# Side-chain replacements in a nanobody directed at a Sneathia protein

The target is an HTH cro/C1-type domain-containing protein from Sneathia.

Target sequence: MKYKYQNLKDTIKEKGYMLEYIARELGISPITLNSKIKGTCPFKLPEMYKIIDTLDLKKEDILNIFFEIKSH

Starting nanobody, numbered sequentially along the chain: QVQLQESGGGLVQPGGSLRLSCAASGSVSGIQQMGWYRQDPGKGRELVALILNSGKTKYAGSVKGRFTISRDNAKNTVYLEMSSLKPEDTAVYYCNAGEWGEDDDELSFWGQGTQVTVSS

Folding the sequences together gives this model.
């Protein structure tokens, strides 16, 4: 059981970003970002909005990543 | 295992142009992200521009429209075309490369930096 937000980490990797860059966009350290992805520290709503914008996430992606709702 | 070599820095007048180059060597096949950062004395490094293997680019707001990042995959080299340079652009510019290692670890590589000075 690796990460609460494994779909987010997979999406970051698939799109070719590094976590360090995403953390910088959020204004947090990479260690803090990794803790949030693991689920040991919660995401704040502004951080979620920034991730959505930075990764250019679509509605389906947002649901799969943050709410564990899969689409057909 | 990745070495980055920057070049192209120098002294220019306001409104001038420079082209920075960053050649990557070593185990370069895994690099997924390259970019340019800059640092004023006594401050942290700030992102200037980023390019992904997909060709997608990102820019800091302060340089958008004036700087262009590009990549030559055959040479494993990224470029930063800087135009309409301002004194505020004076900094040491660092090349960065990132790749995903095994077990979702990140690997990050930095160049030694090249000085850009914009002064009358």
């Amino acid at each position: 059981m690796k990460y609460k937000y494994q779909n987010l980490k997979d999406t970051i990797k698939e799109k070719g970003y590094m976590l360090e860059y995403i953390a910088r966009e959020l204004g947090i350290s990479p260690i803090t970002l990794n803790s949030k992805i693991k689920g040991t520290c919660p995401f704040k709503l502004p951080e979620m909005y920034k991730i959505i914008d930075t990764l250019d996430l679509k509605k389906e992606d947002i649901l799969n990543i943050f709410f564990e709702i899969k689409s057909h | 295992q990745v070495q980055l070599q920057e070049s192209g820095g120098g002294l220019v007048q306001p409104g001038g142009s420079l082209r920075l180059s960053c050649a990557a060597s070593g185990s370069v096949s895994g690099i997924q992200q390259m970019g340019w950062y800059r640092q004023d004395p006594g401050k942290g490094r700030e992102l200037v521009a980023l390019i992904l293997n997909s060709g997608k680019t990102k820019y800091a707001g302060s340089v958008k429209g004036r700087f262009t990042i590009s990549r030559d995959n055959a040479k494993n080299t990224v470029y930063l075309e800087m135009s309409s340079l301002k004194p505020e652009d004076t900094a040491v510019y660092y090349c960065n490369a990132g790749e995903w290692g095994e077990d979702d670890d990140e690997l990050s590589f930095w160049g030694q930096g090249t000085q850009v000075t914009v002064s009358s």

All structures and binding effects here are computed rather than measured, and may be mistaken.

1. The first candidate combines Gln33→Asn in CDR1, Lys58→Thr in CDR2 and Glu106→Met in CDR3, and is predicted to be very harmful to binding. In the starting nanobody, these residues hydrogen-bond to the target's backbone: Gln33 at Met18, Lys58 at Thr54, and Glu106 at Leu19 and Glu20. Shorter or nonpolar side chains may be unable to supply those bonds, but the candidate has no reliable modelled pose and no one replacement can be blamed.

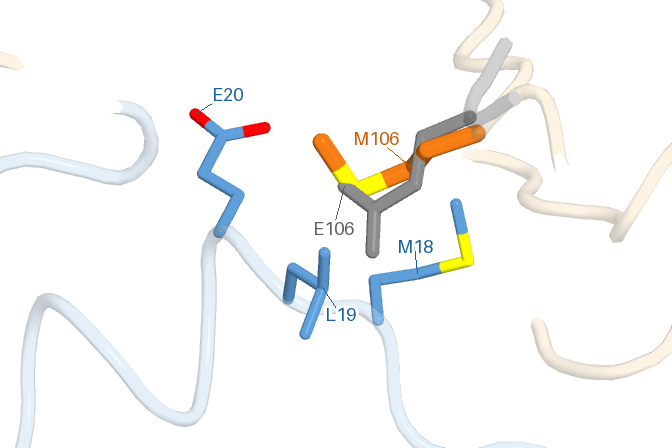
Glu106→Met near the target's Met18, Leu19 and Glu20, with the old side chain gray, the new one orange and target residues blue. In every panel, a dashed line is a polar contact in that particular model; only those that persist from model to model count as bonds in the text.

2. Leu50→Arg, Leu52→Phe and Lys56→Gly, all in CDR2, are together predicted to be very harmful. The nanobody's Leu50 rests against the target's Tyr17 and Tyr21, Leu52 against Gly16 and Tyr17, and Lys56 only grazes Tyr17. Added charge and bulk could disturb this largely nonpolar patch, although the complex is too uncertain to show it.

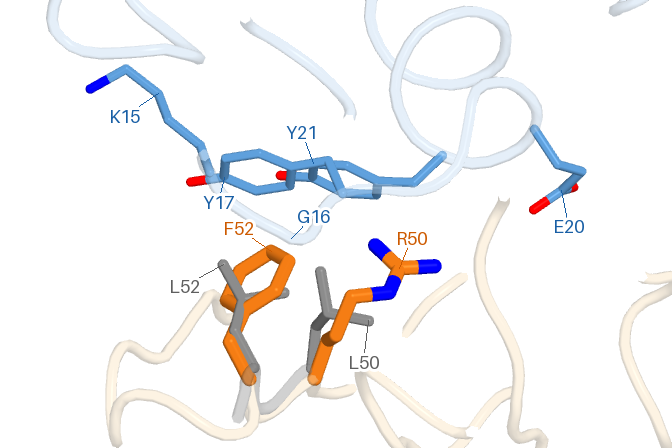
Leu50→Arg and Leu52→Phe, laid onto the earlier pose, near the target's Gly16, Tyr17 and Tyr21.

3. Lys56→Arg alone is predicted to be harmful. The replacement keeps the positive charge, yet leaves the nanobody without a dependable placement. The lysine's faint contact with the target's Tyr17 does not explain this.

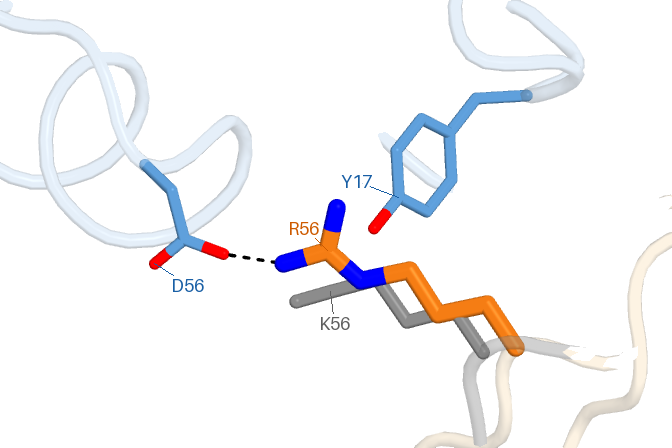
Lys56→Arg beside the target's Tyr17 and Asp56.

4. Leu52→Thr is predicted to be harmful. Threonine is shorter and more polar than leucine, so it may cover the target's Gly16 and Tyr17 less well, though its own contacts cannot be assigned with confidence. The starting nanobody remains the parent sequence, the design on which new candidates are built.

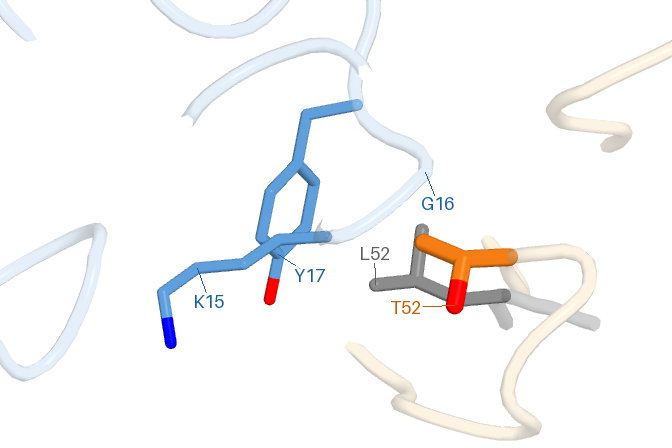
Leu52→Thr beside the target's Lys15, Gly16 and Tyr17.

5. The candidate carrying Gln33→Arg, Leu50→Phe and, in CDR3, Gly98→Ser is predicted to be very harmful. All three enlarge residues facing the target's Tyr17–Met18 loop, where Gln33 makes its backbone hydrogen bond, Leu50 meets Tyr17 and Gly98 brushes Met18. Crowding is plausible, but no trustworthy pose emerges and the effects cannot be separated.

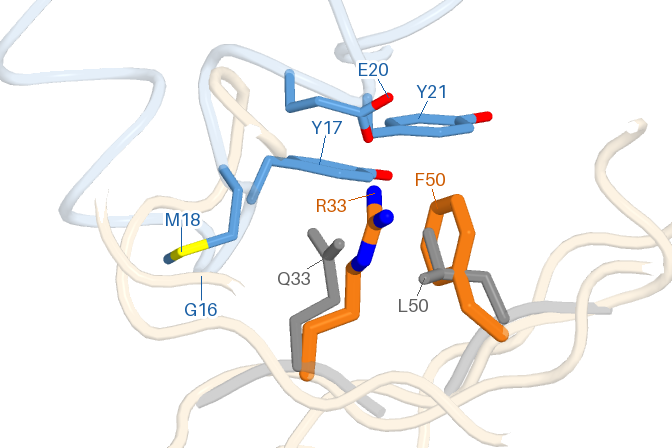
Gln33→Arg and Leu50→Phe, laid onto the earlier pose, near the target's Tyr17, Met18 and Tyr21.

6. Glu106→Tyr is predicted to be very harmful. The nanobody's glutamate lies along the target's Met18 and Leu19 and hydrogen-bonds to the backbone of Leu19 and Glu20. A carboxylate is well suited to accepting bonds from backbone NH groups, a role that neither tyrosine nor the earlier methionine is likely to reproduce. The candidate's binding mode is unresolved.

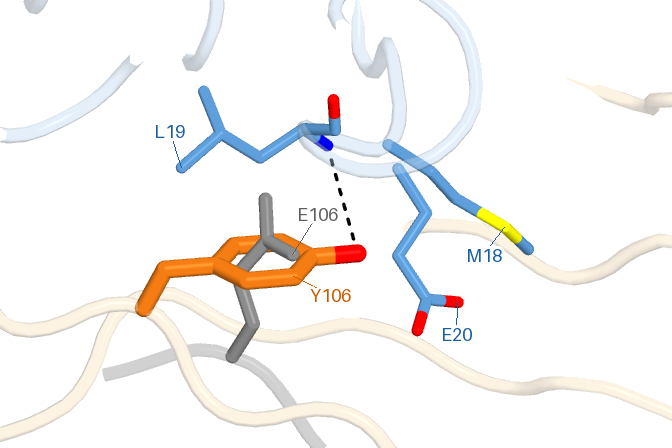
Glu106→Tyr beside the target's Met18, Leu19 and Glu20.

7. Leu50→Ile is predicted to be helpful. Isoleucine touches the target's Tyr17 and Tyr21 just as leucine does, so the contacts do not explain the gain. With the same size and hydrophobicity but a branch nearer the backbone, it may fit the rings more closely. Ile50 enters the parent sequence.

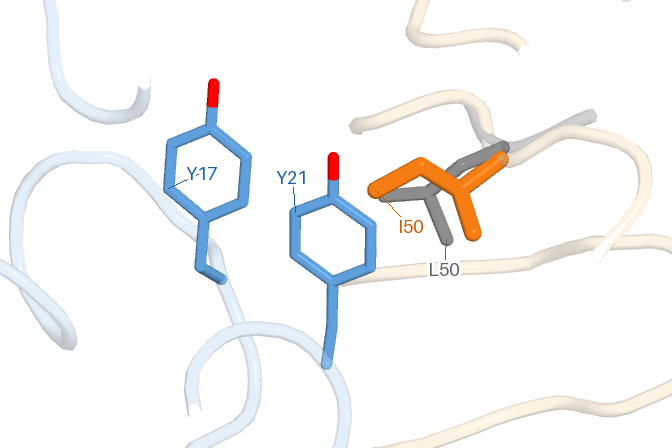
Leu50→Ile beside the target's Tyr17 and Tyr21.

8. Lys56→Asp, Gly98→Ala and Asp104→Leu together are predicted to be very harmful. In the parent sequence, Lys56 and Gly98 only skim the target, while Asp104 in CDR3 lies against the target's Lys9 and forms a salt bridge with Lys13. The candidate reverses one charge, removes another and adds a methyl group near the target's Met18. Without a credible pose, the cause is open.

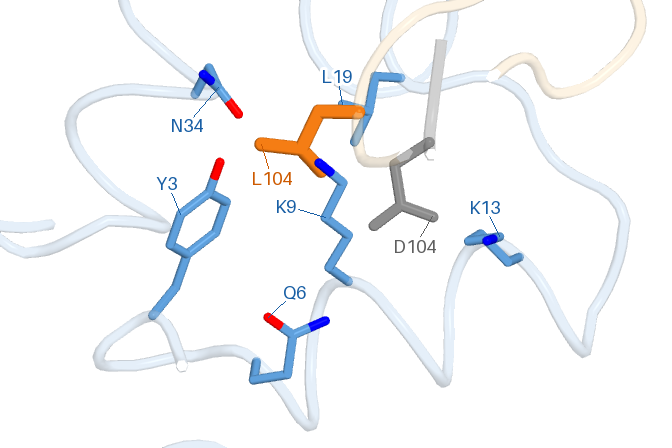
Asp104→Leu, laid onto the earlier pose, near the target's Lys9, Lys13, Leu19 and Asn34.

9. On its own, Asp104→Leu is predicted to be helpful. The salt bridge to the target's Lys13 disappears, and leucine settles among Tyr3, Lys9, Leu19, Asn34, Ile37 and Lys38. The nanobody's Asp103 gains a hydrogen bond and close contact with the target's Tyr3, while its Trp100 leaves Lys9. Burying leucine among hydrophobic groups and lysine stems probably outweighs an exposed ion pair. The preceding loss therefore seems to require Lys56→Asp, Gly98→Ala or both. Leu104 is carried forward.

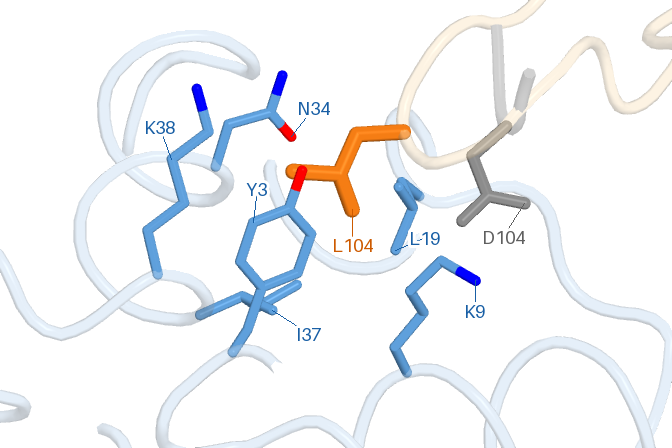
Asp104→Leu, with the old binder laid onto the new pose, among the target's Tyr3, Lys9, Leu19, Asn34, Ile37 and Lys38.

10. Leu104→Pro is predicted to be harmful. Proline only brushes the target's Tyr3, Lys9 and Asn34, and no longer reaches Leu19, Ile37 or Lys38. Its compact ring apparently leaves the pocket underfilled. A new salt bridge from the nanobody's Lys56 to the target's Asp56 does not make up the difference.

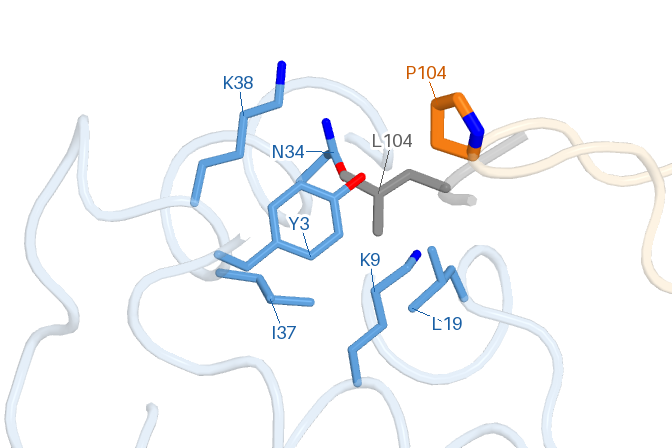
Leu104→Pro near the target's Tyr3, Lys9, Leu19, Asn34, Ile37 and Lys38.

11. Leu52→Thr, now in the parent sequence containing Ile50 and Leu104, is predicted to be very harmful. Threonine still meets the target's Gly16 and Tyr17, so a change of partners is not the explanation. Its cost in both backgrounds suggests that leucine's larger nonpolar surface matters.

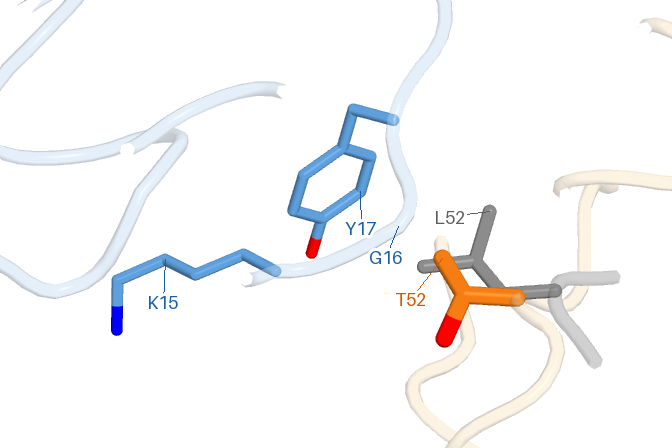
Leu52→Thr near the target's Lys15, Gly16 and Tyr17.

12. For Leu104→Tyr, the effect is predicted to be very harmful. Tyrosine lies against the target's Lys9 and Lys13, giving up leucine's contacts with Tyr3, Leu19, Asn34, Ile37 and Lys38. The nanobody's Asp103 also loses its packing against the target's Tyr3. The long, hydroxyl-tipped ring appears not to fit the pocket.

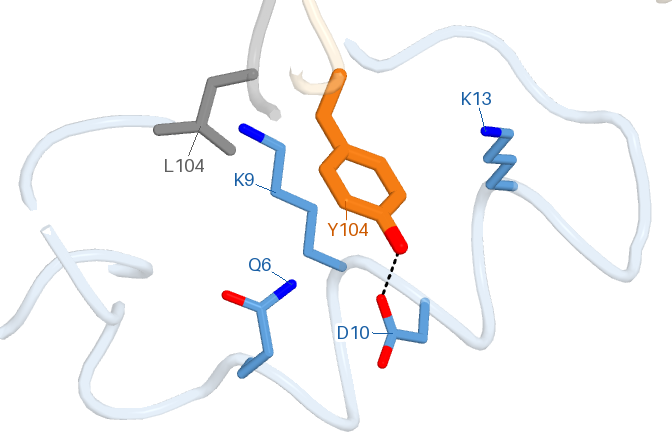
Leu104→Tyr, with the old binder laid onto the new pose, near the target's Gln6, Lys9, Asp10 and Lys13.

13. Asp103→Val, in CDR3, is predicted to be very harmful. Valine abandons aspartate's hydrogen bond to the target's Tyr3 and moves against Leu19 and Asn34, while the nanobody's Leu104 loses the target's Asn34 and Lys38. A second hydrophobic residue may compete with Leu104 for the same surface. The salt bridge between the nanobody's Lys56 and the target's Asp56 appears here too.

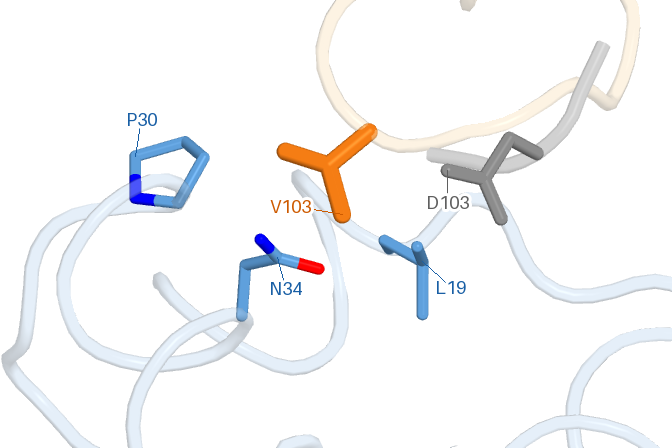
Asp103→Val, with the old binder laid onto the new pose, near the target's Leu19, Pro30 and Asn34.

14. Leu104→Phe is predicted to be harmful. Phenylalanine keeps the target's Tyr3, Lys9, Leu19 and Ile37 and adds Lys13, but loses Asn34 and Lys38. The nanobody's Asp103 lets go of the target's Tyr3, and new contacts from its Gln32 and Lys56 to the target's Met18 and Asp56 do not compensate. Taken with proline and tyrosine, this suggests that the pocket selects for shape as well as hydrophobicity.

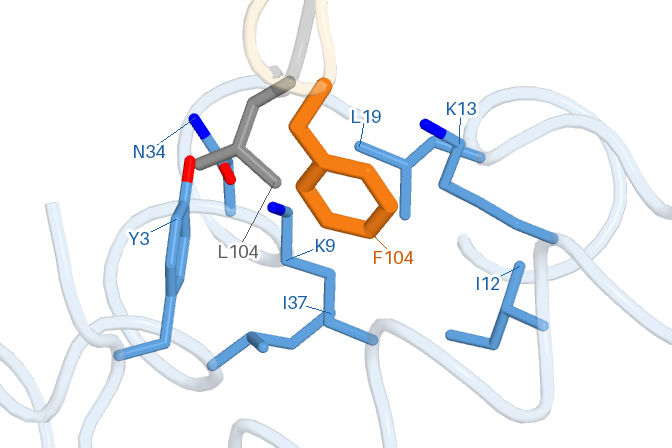
Leu104→Phe among the target's Tyr3, Lys9, Lys13, Leu19 and Ile37.

15. Gln33→His is predicted to be very harmful. Glutamine lies against the target's Met18 and hydrogen-bonds to its backbone. Histidine can also form hydrogen bonds, but its rigid ring may not reproduce the reach and angle of the amide. As with asparagine and arginine here, no reliable complex is obtained.

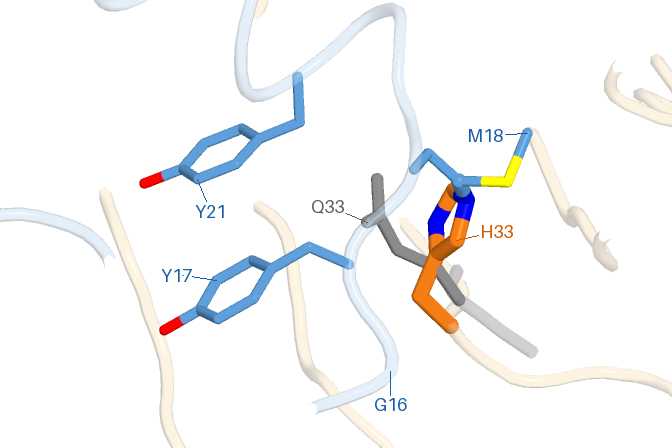
Gln33→His beside the target's Gly16, Tyr17, Met18 and Tyr21.

16. Ile50→Pro is predicted to be harmful. Proline retains the target's Tyr21 but loses Tyr17, and the nanobody shifts. Its Gln33 trades the bond to the target's Met18 backbone for one to Glu20, and its framework residues Tyr37 and Arg45 lose the target's Arg24. Fresh contacts from the nanobody's Gln32 and Leu47 do not offset this. Spanning both target tyrosines may help hold the orientation.

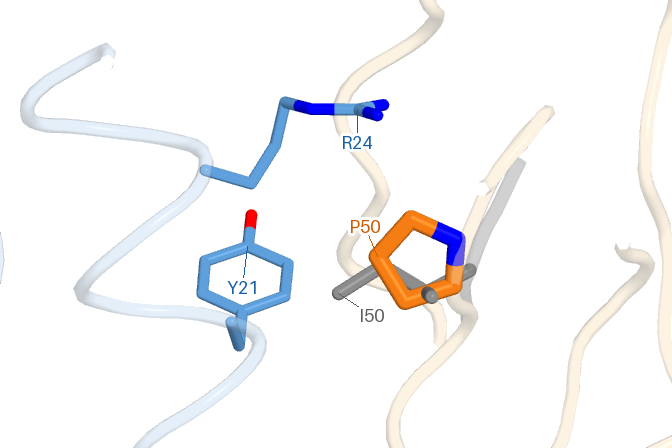
Ile50→Pro, with the old binder laid onto the new pose, near the target's Tyr21 and Arg24.

17. Gly98→Met is predicted to be harmful. Where glycine scarcely reaches the target's Met18, methionine presses against Met18 and Glu20, and the pose moves. The nanobody's Gln32, Leu47 and Leu52 find new partners, but Gln33 loses its backbone bond and Tyr37 and Arg45 again release the target's Arg24. The side chain seems to act as a wedge, consistent with the losses in candidates containing serine or alanine here.

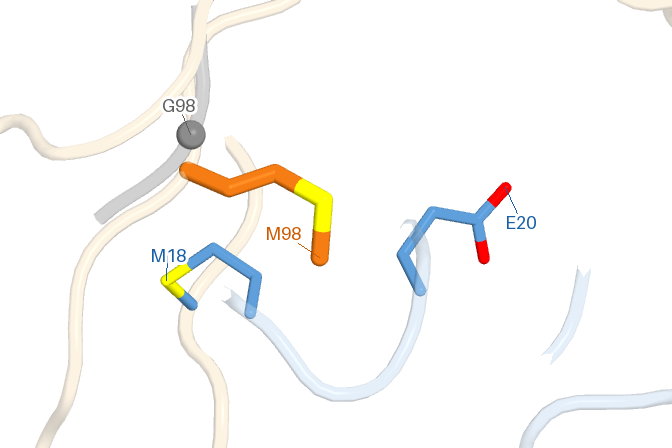
Gly98→Met beside the target's Met18 and Glu20.

18. Gln32→Ser in CDR1, Asn53→Ser in CDR2 and Leu107→Ile in CDR3 are together predicted to be helpful. Gln32 only grazes the target's Gly16 and Met18, whereas Ser32 sits against Gly16 and hydrogen-bonds to its backbone. Nanobody position 53 still has no steady contact, and position 107 stays at the fringe of the target's Met18. The nanobody's Trp100 regains the target's Lys9, and its Lys56 pairs with the target's Asp56. The serine's bond is a plausible contributor, but no replacement is tested alone. All three join the parent sequence.

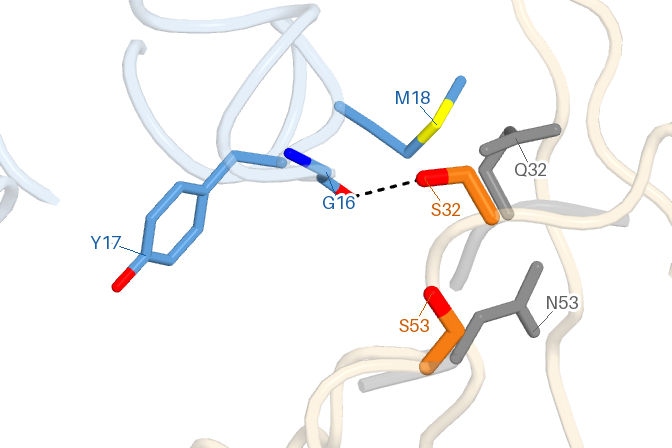
Gln32→Ser and Asn53→Ser, shown with the target's Gly16, Tyr17 and Met18.

19. Gln33→Ile, Lys58→Tyr and Asp103→Tyr in combination are predicted to be very harmful. Isoleucine cannot make Gln33's side-chain hydrogen bond to the target's Met18. The nanobody's Lys58 runs along the target's Tyr17, Tyr21 and Thr54 and bonds to the Thr54 backbone, which a stiff ring may fail to do. Asp103 by now only skims the target's Tyr3 and Lys9. The pose is uncertain, and the loss cannot be apportioned.

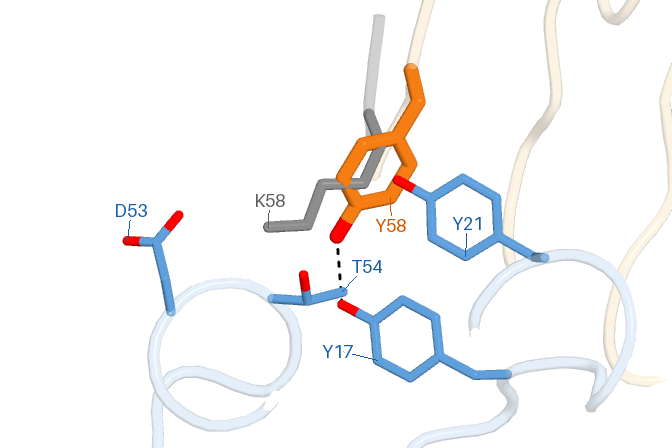
Lys58→Tyr near the target's Tyr17, Tyr21, Asp53 and Thr54.

The best design is candidate 18, which carries Gln32→Ser, Leu50→Ile, Asn53→Ser, Asp104→Leu and Leu107→Ile. It is predicted to bind far better than the starting nanobody, with a confidently modelled interface.

Final sequence: QVQLQESGGGLVQPGGSLRLSCAASGSVSGISQMGWYRQDPGKGRELVAIILSSGKTKYAGSVKGRFTISRDNAKNTVYLEMSSLKPEDTAVYYCNAGEWGEDLDEISFWGQGTQVTVSS

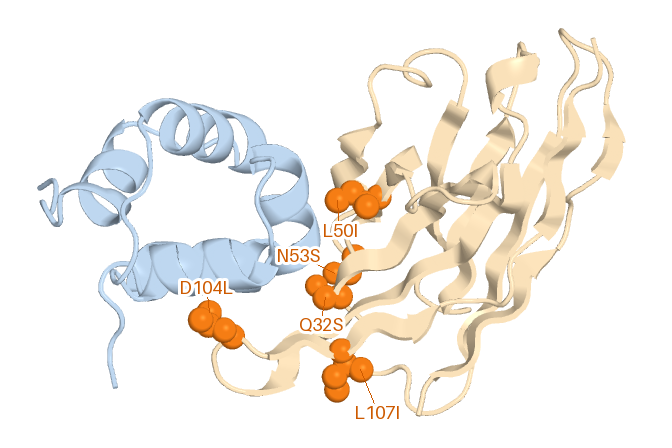
The final complex, with the target pale blue, the nanobody pale orange and the side chains that differ from the start as orange spheres.

The predictions favor a binder that hydrogen-bonds to the target's backbone from Gly16 to Glu20. The nanobody does so with Ser32 to Gly16, Trp100 to Tyr17, Gln33 to Met18, and Glu106 to Leu19 and Glu20. Its Trp100 also covers the target's Lys9, Ile12, Lys13, Met18 and Leu19. Its framework Tyr37, Arg45 and Leu47 engage the target's Glu20, Arg24 and Tyr21, although neither these nor Trp100 is ever varied.

On either side, the predictions favor medium-sized aliphatic side chains: isoleucine at nanobody position 50 across the target's Tyr17 and Tyr21, leucine at 52 over Gly16 and Tyr17, and leucine at 104 in the pocket around Leu19 and Ile37. They also support keeping the nanobody's Gly98, Asp103 and lysines at 56 and 58, though Lys58 is only changed in combinations.

They disfavor replacing the nanobody's Gln33 or Glu106, adding bulk at 98, or placing proline at 50, threonine at 52, valine at 103 or a ring at 104. New contacts are not expected to help when they come at the expense of the backbone hydrogen bonds or the fit of Leu104.